# Fitting a nanobody to a Pseudomonas Rap1a immunity protein

The site on this Rap1a immunity protein domain-containing protein from Pseudomonas posed a mixed chemical problem. Its helices presented hydrophobic side chains beside an arginine, while the adjoining loops were largely polar. A binder had to cover the greasy surface without stranding polar groups away from water.

Target sequence: MKAWVGAVALMGMLGSGAAMAAGWDGNTLLGECQSAIRLLDNVRKPSDSDYDSGMCLGQVAGVRYMMSDSGDYSACFPEGGISNTQAARIVVKYLKDNPAILHNEGRFLILLAFHNAYPCK

Starting nanobody: QVQLQESGGGLVQPGGSLRLSCAASGFTLRDYTMSWVRQAPGEGREWVSTILPDDGSTYYADSVKGRFTIARDNVKNTLYLLMDSLKSDDTAVYYCARWGEFGPLFDYWGQGTQVTVSS

Modelled complex:
């Protein structure tokens, strides 16, 4: 009981505080997706990294997949889908247009970007 | 251990109102991004509403905006969904879900509560 309660409290404090404060947020996402767009456009800077580009493209693809699942009405993507470059550009524009929320979790911001770009009605 | 338990669902006529509750244990609600997600019979899951940590900024799917209100009671560690002007299209099982830090988008779900809107 005591050890179990202590482990829960410690895990909650470390996981909650550290992850939310220093976690992967919209500021990090924006930089990574700008790097990914440069990669896809063959105009990489020396400071660009494959890791940053991969983080953007992987996370954006993951959220697109979940939002495109059969019966998911959170976004209505065009028939045939969209390219990785187009997806990244949509996310970058949304983040640049909404600086006040960039401190929030990056995957939620990707969801908002696609919900805004491709509303279902 | 993390647990989410929804309640407050039921049968209601079109135009009616309901309040859903989601009791959270094993973590502090205000430290996490929390969502309501719903699933109609034979359909996939649909994101409904999200409340952000700390300041409690709220976001809504277009299909429910203006009709639904997400709220959080930090003292009771309980999430709410206040639903007004209910329509038959709102018939679904409603889940409260916690956003994961890495991996799956949602790392914990409740068991769901049924909302049925019919005349």
């Amino acid at each position: 009981m005591k050890a179990w309660v202590g482990a829960v409290a410690l895990m909650g404090m470390l996981g909650s505080g550290a992850a939310m404060a220093a976690g992967w947020d919209g500021n990090t996402l924006l930089g990574e997706c700008q790097s990914a767009i440069r990669l896809l456009d063959n105009v990489r800077k020396p400071s660009d990294s494959d890791y940053d580009s991969g983080m953007c493209l992987g996370q954006v693809a993951g959220v697109r997949y979940m939002m495109s699942d059969s019966g998911d009405y959170s976004a209505c993507f065009p028939e045939g889908g969209i390219s990785n470059t187009q997806a990244a550009r949509i996310v970058v524009k949304y983040l640049k247009d909404n600086p006040a929320i960039l401190h929030n979790e990056g995957r939620f911001l990707i969801l908002l970007a696609f919900h805004n770009a491709y509303p279902c009605k | 251990q993390v647990q989410l338990q929804e309640s407050g669902g039921g049968l209601v006529q079109p135009g009616g109102s309901l309040r859903l509750s989601c009791a959270a244990s094993g973590f502090t609600l205000r430290d996490y991004t929390m969502s309501w997600v719903r699933q109609a019979p034979g359909e996939g899951r649909e994101w409904v509403s999200t409340i952000l940590p700390d300041d409690g900024s709220t976001y809504y799917a277009d299909s429910v905006k203006g009709r639904f209100t997400i709220a959080r009671d930090n003292v009771k560690n309980t999430l709410y969904l206040l639903m007004d002007s209910l329509k038959s299209d709102d018939t679904a099982v409603y889940y409260c879900a916690r956003w994961g830090e890495f991996g799956p988008l949602f790392d914990y779900w409740g068991q769901g509560t049924q909302v049925t809107v019919s005349s």

All structures and binding changes here were computed, not measured. Numbering is sequential along each chain and follows no antibody scheme, and residues are the binder's unless assigned to the target. Each mutant was made from and compared with the reference, the best design up to that point.

## 1. Tyr32Trp/Pro53Val/Phe102Glu/Gly103Ser

Tyr32 in CDR1 and Pro53 in CDR2 had no lasting target contact, while Phe102 and Gly103 in CDR3 grazed target Arg107. Set against the starting design, the mutant was about equal in predicted binding and was not kept. The pose shifted, and Ser103 made a backbone hydrogen bond to target Arg107. Further contacts appeared with target Met66, Gly71 and His103, without net benefit.

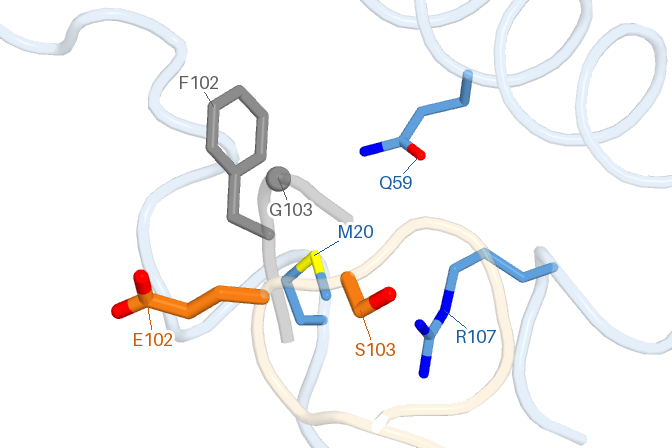
Phe102Glu/Gly103Ser, with old side chains in gray, new ones in orange, and target Met20, Gln59 and Arg107 in blue. The close-ups each come from a single predicted structure, whose polar contacts are dashed; the description keeps to bonds found in a majority of the models.

## 2. Leu52Gln

Leu52 in CDR2 rested against target Asn104 and Phe108. Given glutamine here, the mutant was expected to surpass the reference in binding, and it became the new reference. Gln52 retained only the contact with target Asn104, whose amide may have suited a flexible polar neighbor better.

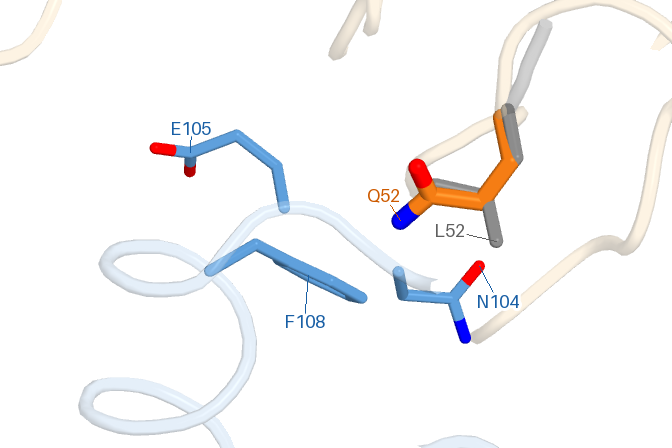
Leu52Gln with target Asn104, Glu105 and Phe108.

## 3. Gln52Tyr

Tyrosine replaced the glutamine lying against target Asn104. The prediction was for much weaker binding than the reference. No reliable pose emerged, perhaps because the position could not accommodate a rigid ring.

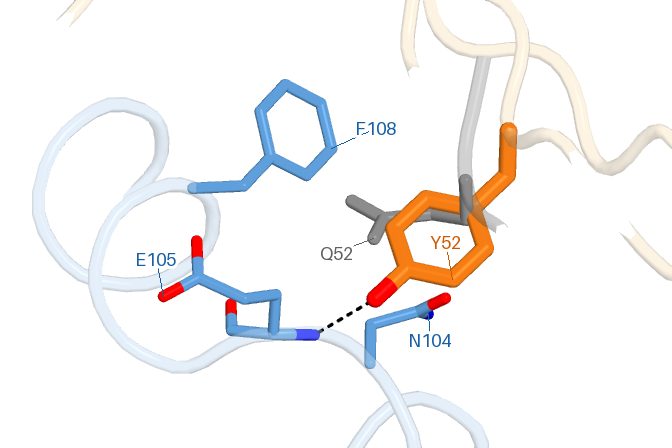
Gln52Tyr with target Asn104, Glu105 and Phe108.

## 4. Asp54Met

Asp54 in CDR2 had no regular partner on the target. The verdict was about the same predicted binding, so the reference stood. Met54 found no partner either, which suggested a tolerant position, although Pro104 lost a backbone hydrogen bond to target Arg107.

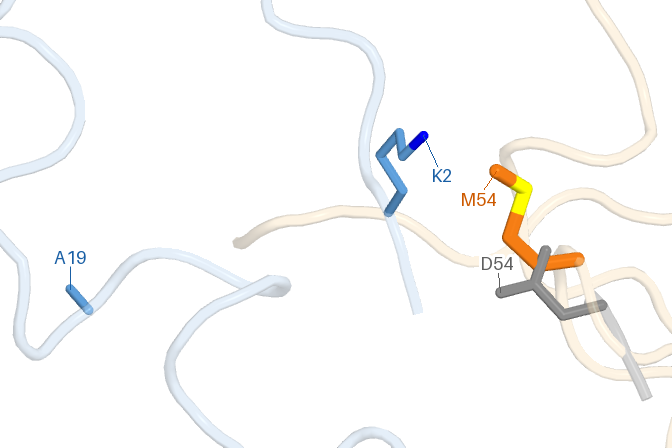
Asp54Met with target Lys2 and Ala19.

## 5. Leu105Glu

In the reference, Leu105 of CDR3 leaned on target Arg107. Glutamate was predicted to leave the binder holding far less tightly. The complex could not be placed with confidence. A salt bridge might have seemed possible, but nearby target Val63 and Met66 probably made this a costly place for a charge.

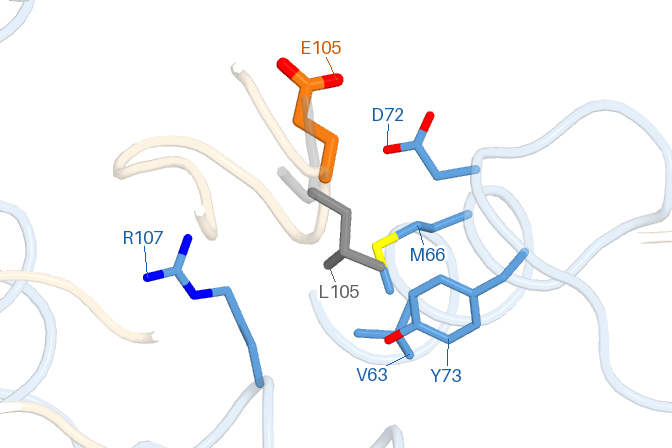
Leu105Glu with target Val63, Met66, Asp72, Tyr73 and Arg107.

## 6. Asp31Asn/Tyr32Phe/Tyr59Thr/Leu105Val

Asp31 touched target Ala18, Leu105 touched target Arg107, and Tyr32 was unengaged. Tyr59 in CDR2 hydrogen-bonded to target Asn104 and covered target Phe108 and Leu112. With these edits included, the binder was expected to underperform the reference badly. Its pose was uncertain. Smaller side chains at 59 and 105 may have sacrificed packing, but neither edit was isolated.

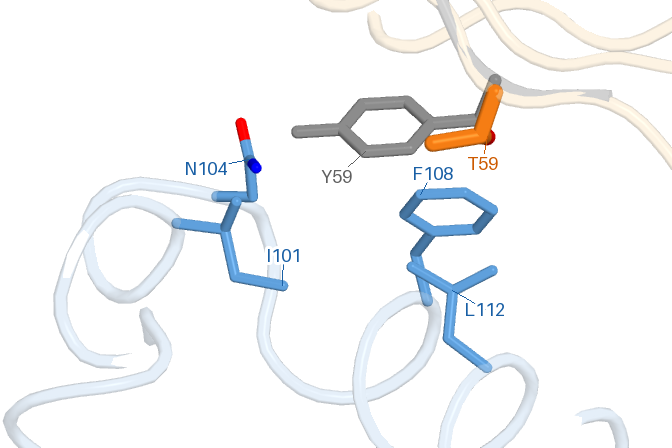
Tyr59Thr, laid onto the reference pose, with target Ile101, Asn104, Phe108 and Leu112.

## 7. Gln52Phe

Gln52, beside target Asn104, became phenylalanine. Compared with the reference, its computed binding was far inferior, and no dependable pose was found. Since tyrosine had fared similarly, the likely problem was the ring's bulk, with or without a hydroxyl.

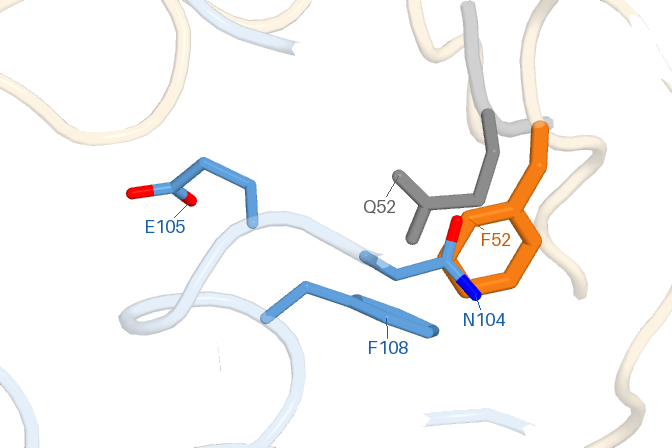
Gln52Phe with target Asn104, Glu105 and Phe108.

## 8. Phe106Asp

Phe106 in CDR3 made no persistent target contact. Given aspartate, the mutant was expected to fall far short of the reference in binding. Its placement was unresolved, and direct contacts did not explain the loss. The ring may have supported the shape of CDR3.

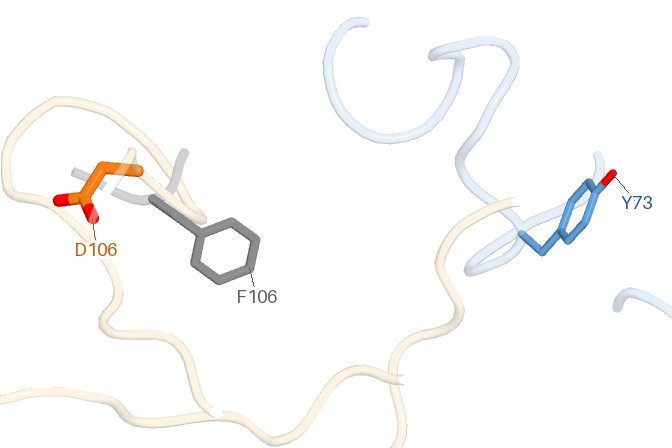
Phe106Asp with target Tyr73.

## 9. Asp31Gln/Tyr32Phe/Gly103Glu/Leu105Tyr

Asp31 met target Ala18 and Tyr32 had no partner, while target Arg107 bonded to the Gly103 backbone and lay against Leu105. The mutant was predicted to show weaker binding than the reference. It had no trustworthy pose. Larger residues at 103 and 105 may have crowded that arginine, though the edits could not be separated.

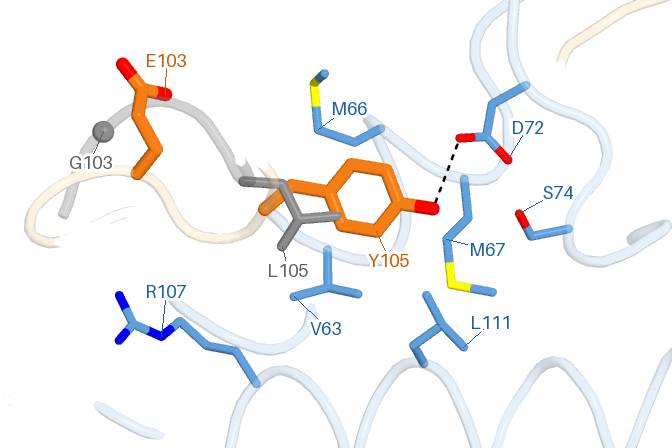
Gly103Glu/Leu105Tyr with target Val63, Met66, Arg107 and Leu111 among the residues drawn.

## 10. Gly100Lys/Phe102Met

The Gly100 backbone in CDR3 hydrogen-bonded to target Arg107, which Phe102 only brushed. The upshot was worse predicted binding, with no settled pose. Adding a side chain at 100 may have distorted the loop, although Phe102Met could also have contributed.

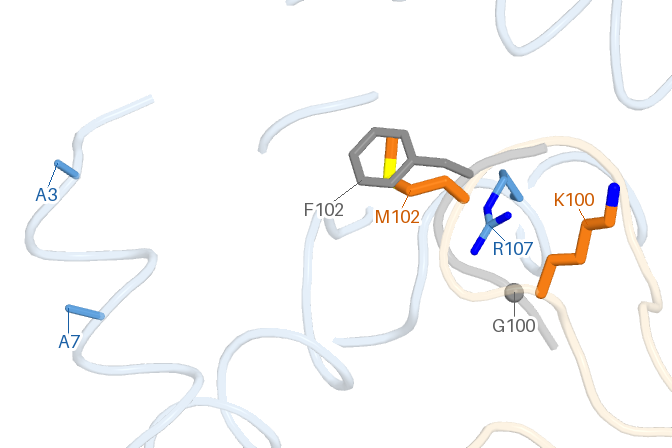
Gly100Lys/Phe102Met with target Ala3, Ala7 and Arg107.

## 11. Gly100Tyr

This edit changed only Gly100, a backbone partner of target Arg107. In the prediction, tyrosine left the binder attached less tightly. The pose was doubtful. A loss with an uncharged residue suggested that glycine's small size or backbone freedom mattered.

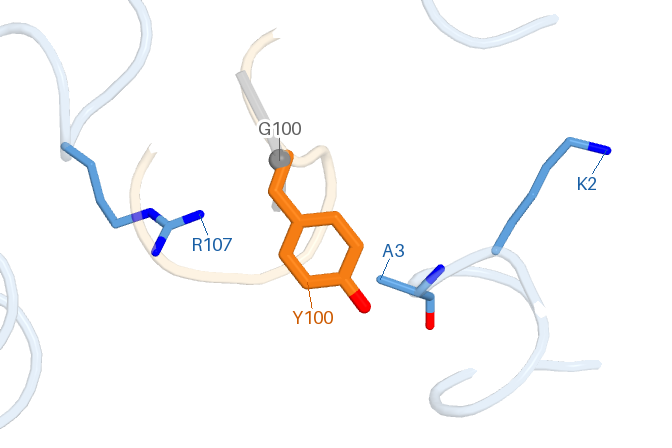
Gly100Tyr, laid onto the reference pose, with target Lys2, Ala3 and Arg107.

## 12. Gly100Glu/Gly103Asp

Both glycines made backbone hydrogen bonds to target Arg107. Carrying these acidic replacements, the binder was expected to trail the reference by a wide margin. No credible pose was obtained. Any attraction to the arginine apparently failed to compensate for losing the glycines, which may have let the backbone curl around it.

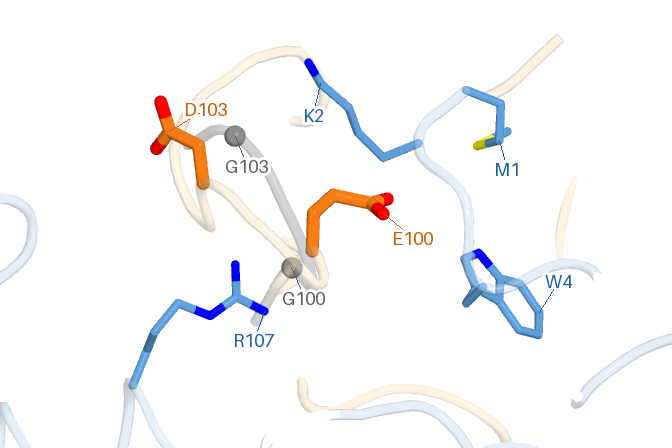
Gly100Glu/Gly103Asp with target Met1, Lys2, Trp4 and Arg107.

## 13. Trp99Tyr

Trp99 in CDR3 sat against target Arg107, Phe108 and Leu111. Set beside the reference, the mutant was inferior in modelled binding, and its orientation was uncertain. Tyrosine may have pushed a polar hydroxyl into a largely hydrophobic contact.

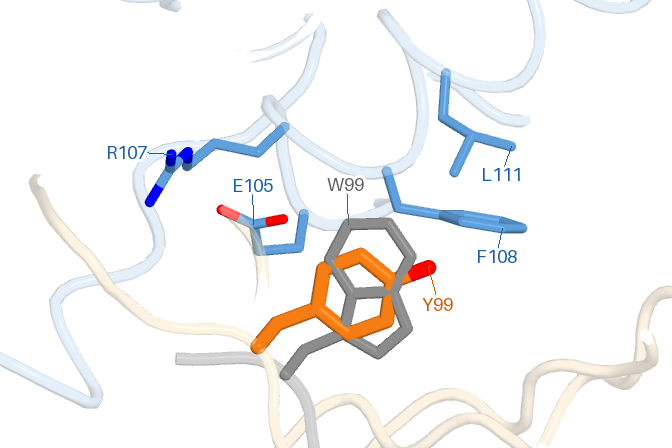
Trp99Tyr with target Glu105, Arg107, Phe108 and Leu111.

## 14. Phe106Leu

Phe106 had no stable contact with the target. Given leucine, the mutant was expected to fall short of the reference in binding. Leu106 was also unengaged, and Pro104 lost its backbone hydrogen bond to target Arg107, consistent with the ring helping to position the loop.

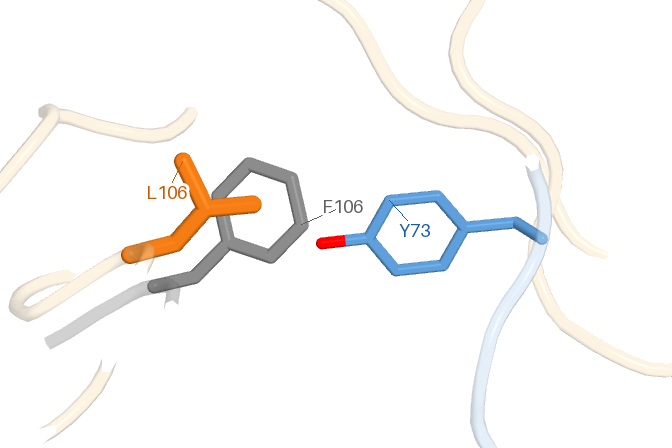
Phe106Leu with target Tyr73.

## 15. Phe106Arg

Arginine replaced the same unengaged phenylalanine. The mutant was predicted to show much weaker binding than the reference and lacked a reliable pose. Either charge had now cost more than leucine, suggesting a hydrophobic, structural role for this position.

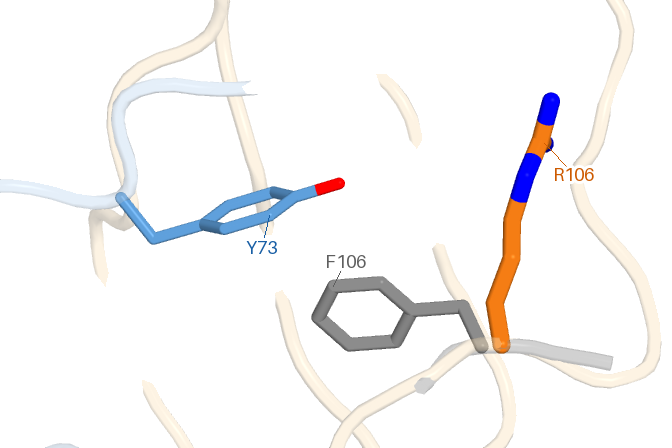
Phe106Arg, laid onto the reference pose, with target Tyr73.

## 16. Asp31Gly/Thr33His/Trp99Phe/Glu101Tyr

In CDR1, Asp31 touched target Ala18 and Thr33 skimmed target Glu105. In CDR3, Trp99 covered target Arg107, Phe108 and Leu111, while Glu101 just reached that arginine. The result was better predicted binding, and all these edits entered the reference.

His33 hydrogen-bonded to target Asn104 and met target Phe108, while Phe99 kept target Arg107 and Phe108. Tyr101 lay against target Met20, Ala21 and Glu105, with a backbone hydrogen bond to target Arg107. Gly31 had no partner. Elsewhere, Gln52 traded packing for hydrogen bonds to target His103 and Asn104, and Leu105 exchanged target Arg107 for Val63. Fuller pairing with the polar rim plausibly helped, but no single edit could be credited.

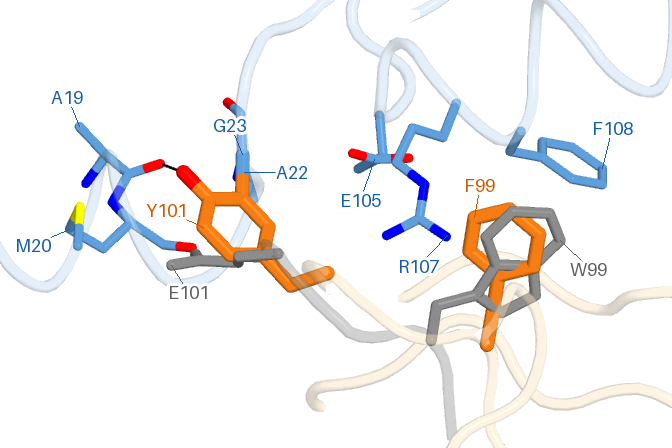
Trp99Phe/Glu101Tyr with target Met20, Glu105, Arg107 and Phe108 among the residues drawn.

## 17. Tyr32Arg/Pro53Thr

Neither Tyr32 nor Pro53 consistently touched the target. The pair of edits was predicted to leave the binder holding more tightly and was carried forward. The new residues made no lasting contact either. Trp47 gained packing against target Ser74 and Asp55 bonded to target His103, while Gln52 lost its hydrogen bonds and Tyr59 left target Ile101. The contacts did not clearly explain the gain, which may have come from altered loop shapes.

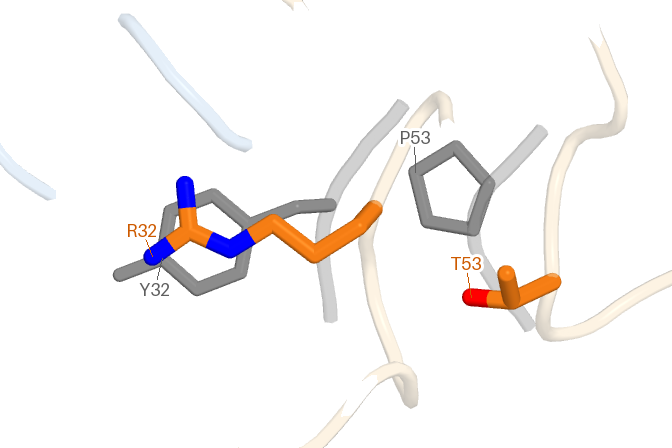
Tyr32Arg/Pro53Thr, with no target residue close enough to be drawn.

## 18. Thr50Asn/Phe102Trp/Leu105Phe/Phe106Trp

Thr50 in CDR2 touched target Phe108, and Phe102 made a backbone hydrogen bond to target Arg107. Leu105 now nestled among target Val63, Met66, Tyr73 and Leu111, and Phe106 reached that tyrosine. With this set included, the binder was expected to underperform the reference severely.

Asn50 retained target Phe108, but Trp102 only grazed target Arg107. Phe105 exchanged target Tyr73 for Arg107, Trp106 moved to target Leu111, and Trp47 also left target Tyr73. Hydrogen bonds from Arg45 to target Asp72 and from Asp55 to target His103 disappeared. The added bulk may have pried the binder away from the target's Tyr73 loop.

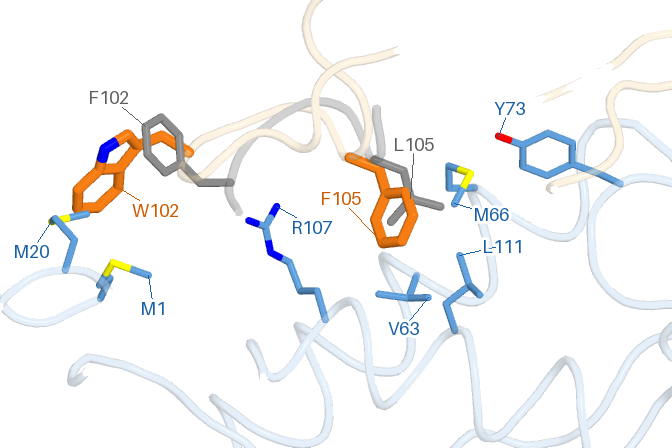
Phe102Trp/Leu105Phe with target Val63, Met66, Tyr73, Arg107 and Leu111 among the residues drawn.

## 19. Asp55Gly/Phe99Leu/Gly103Arg/Leu105Asp

Asp55 bonded to target His103 and the Gly103 backbone to target Arg107. Phe99 rested on target Arg107 and Phe108, and Leu105 on the patch around target Val63. Weighed against the reference, the mutant was far inferior in predicted binding and had no secure pose. Aspartate at 105 recalled the earlier glutamate, and Arg103 may have repelled target Arg107, but the effects were inseparable.

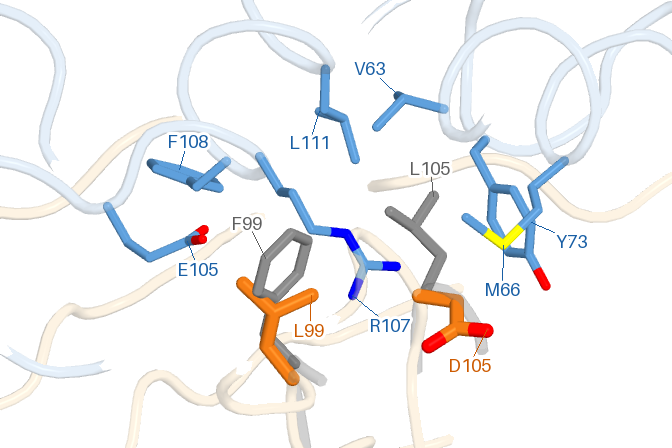
Phe99Leu/Leu105Asp, laid onto the reference pose, with target residues including Val63, Met66, Arg107 and Phe108.

## The resulting design

The best design was mutant 17, whose predicted binding was far better than the start's, with a confidently modelled interface. It carried Asp31Gly/Tyr32Arg/Thr33His/Leu52Gln/Pro53Thr/Trp99Phe/Glu101Tyr.

Final nanobody: QVQLQESGGGLVQPGGSLRLSCAASGFTLRGRHMSWVRQAPGEGREWVSTIQTDDGSTYYADSVKGRFTIARDNVKNTLYLLMDSLKSDDTAVYYCARFGYFGPLFDYWGQGTQVTVSS

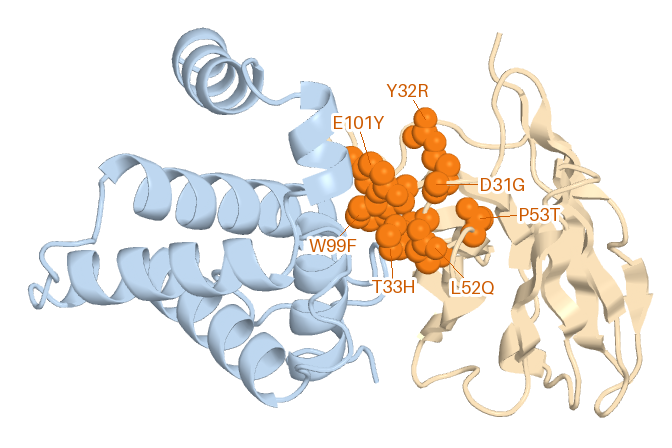
The whole final complex, with the target in pale blue, the binder in pale orange, and side chains that differ from the start as orange spheres.

## What this target wants from a binder

The predictions favored meeting target Arg107 with backbone hydrogen bonds along binder residues 100 to 104, with glycine at 100 and probably a small residue at 103. Hydrophobic residues flanked this stretch. Phe99 lay on target Phe108, Leu105 on target Val63, Met66 and Leu111, and Phe106 on target Tyr73.

At the polar rim, the favored design paired His33 and Tyr59 with target Asn104, Asp55 with target His103, and Tyr101 with target Glu105. His33, Thr50 and Tyr59 also helped cover target Phe108, and glutamine was the best residue tried at 52. The unedited framework completed the interface, with Val37, Arg45, Trp47 and Trp109 around target Tyr73, and Trp47 and Asp62 reaching target His115.

The predictions disfavored aromatic rings at 52, tyrosine at 99, replacing Gly100, acidic residues at 105, and either charge or leucine at 106. They also disfavored the set that enlarged 102, 105 and 106 alongside Thr50Asn. The edits at 31, 33, 99 and 101, and those at 32 and 53, were favored as groups and are best kept together.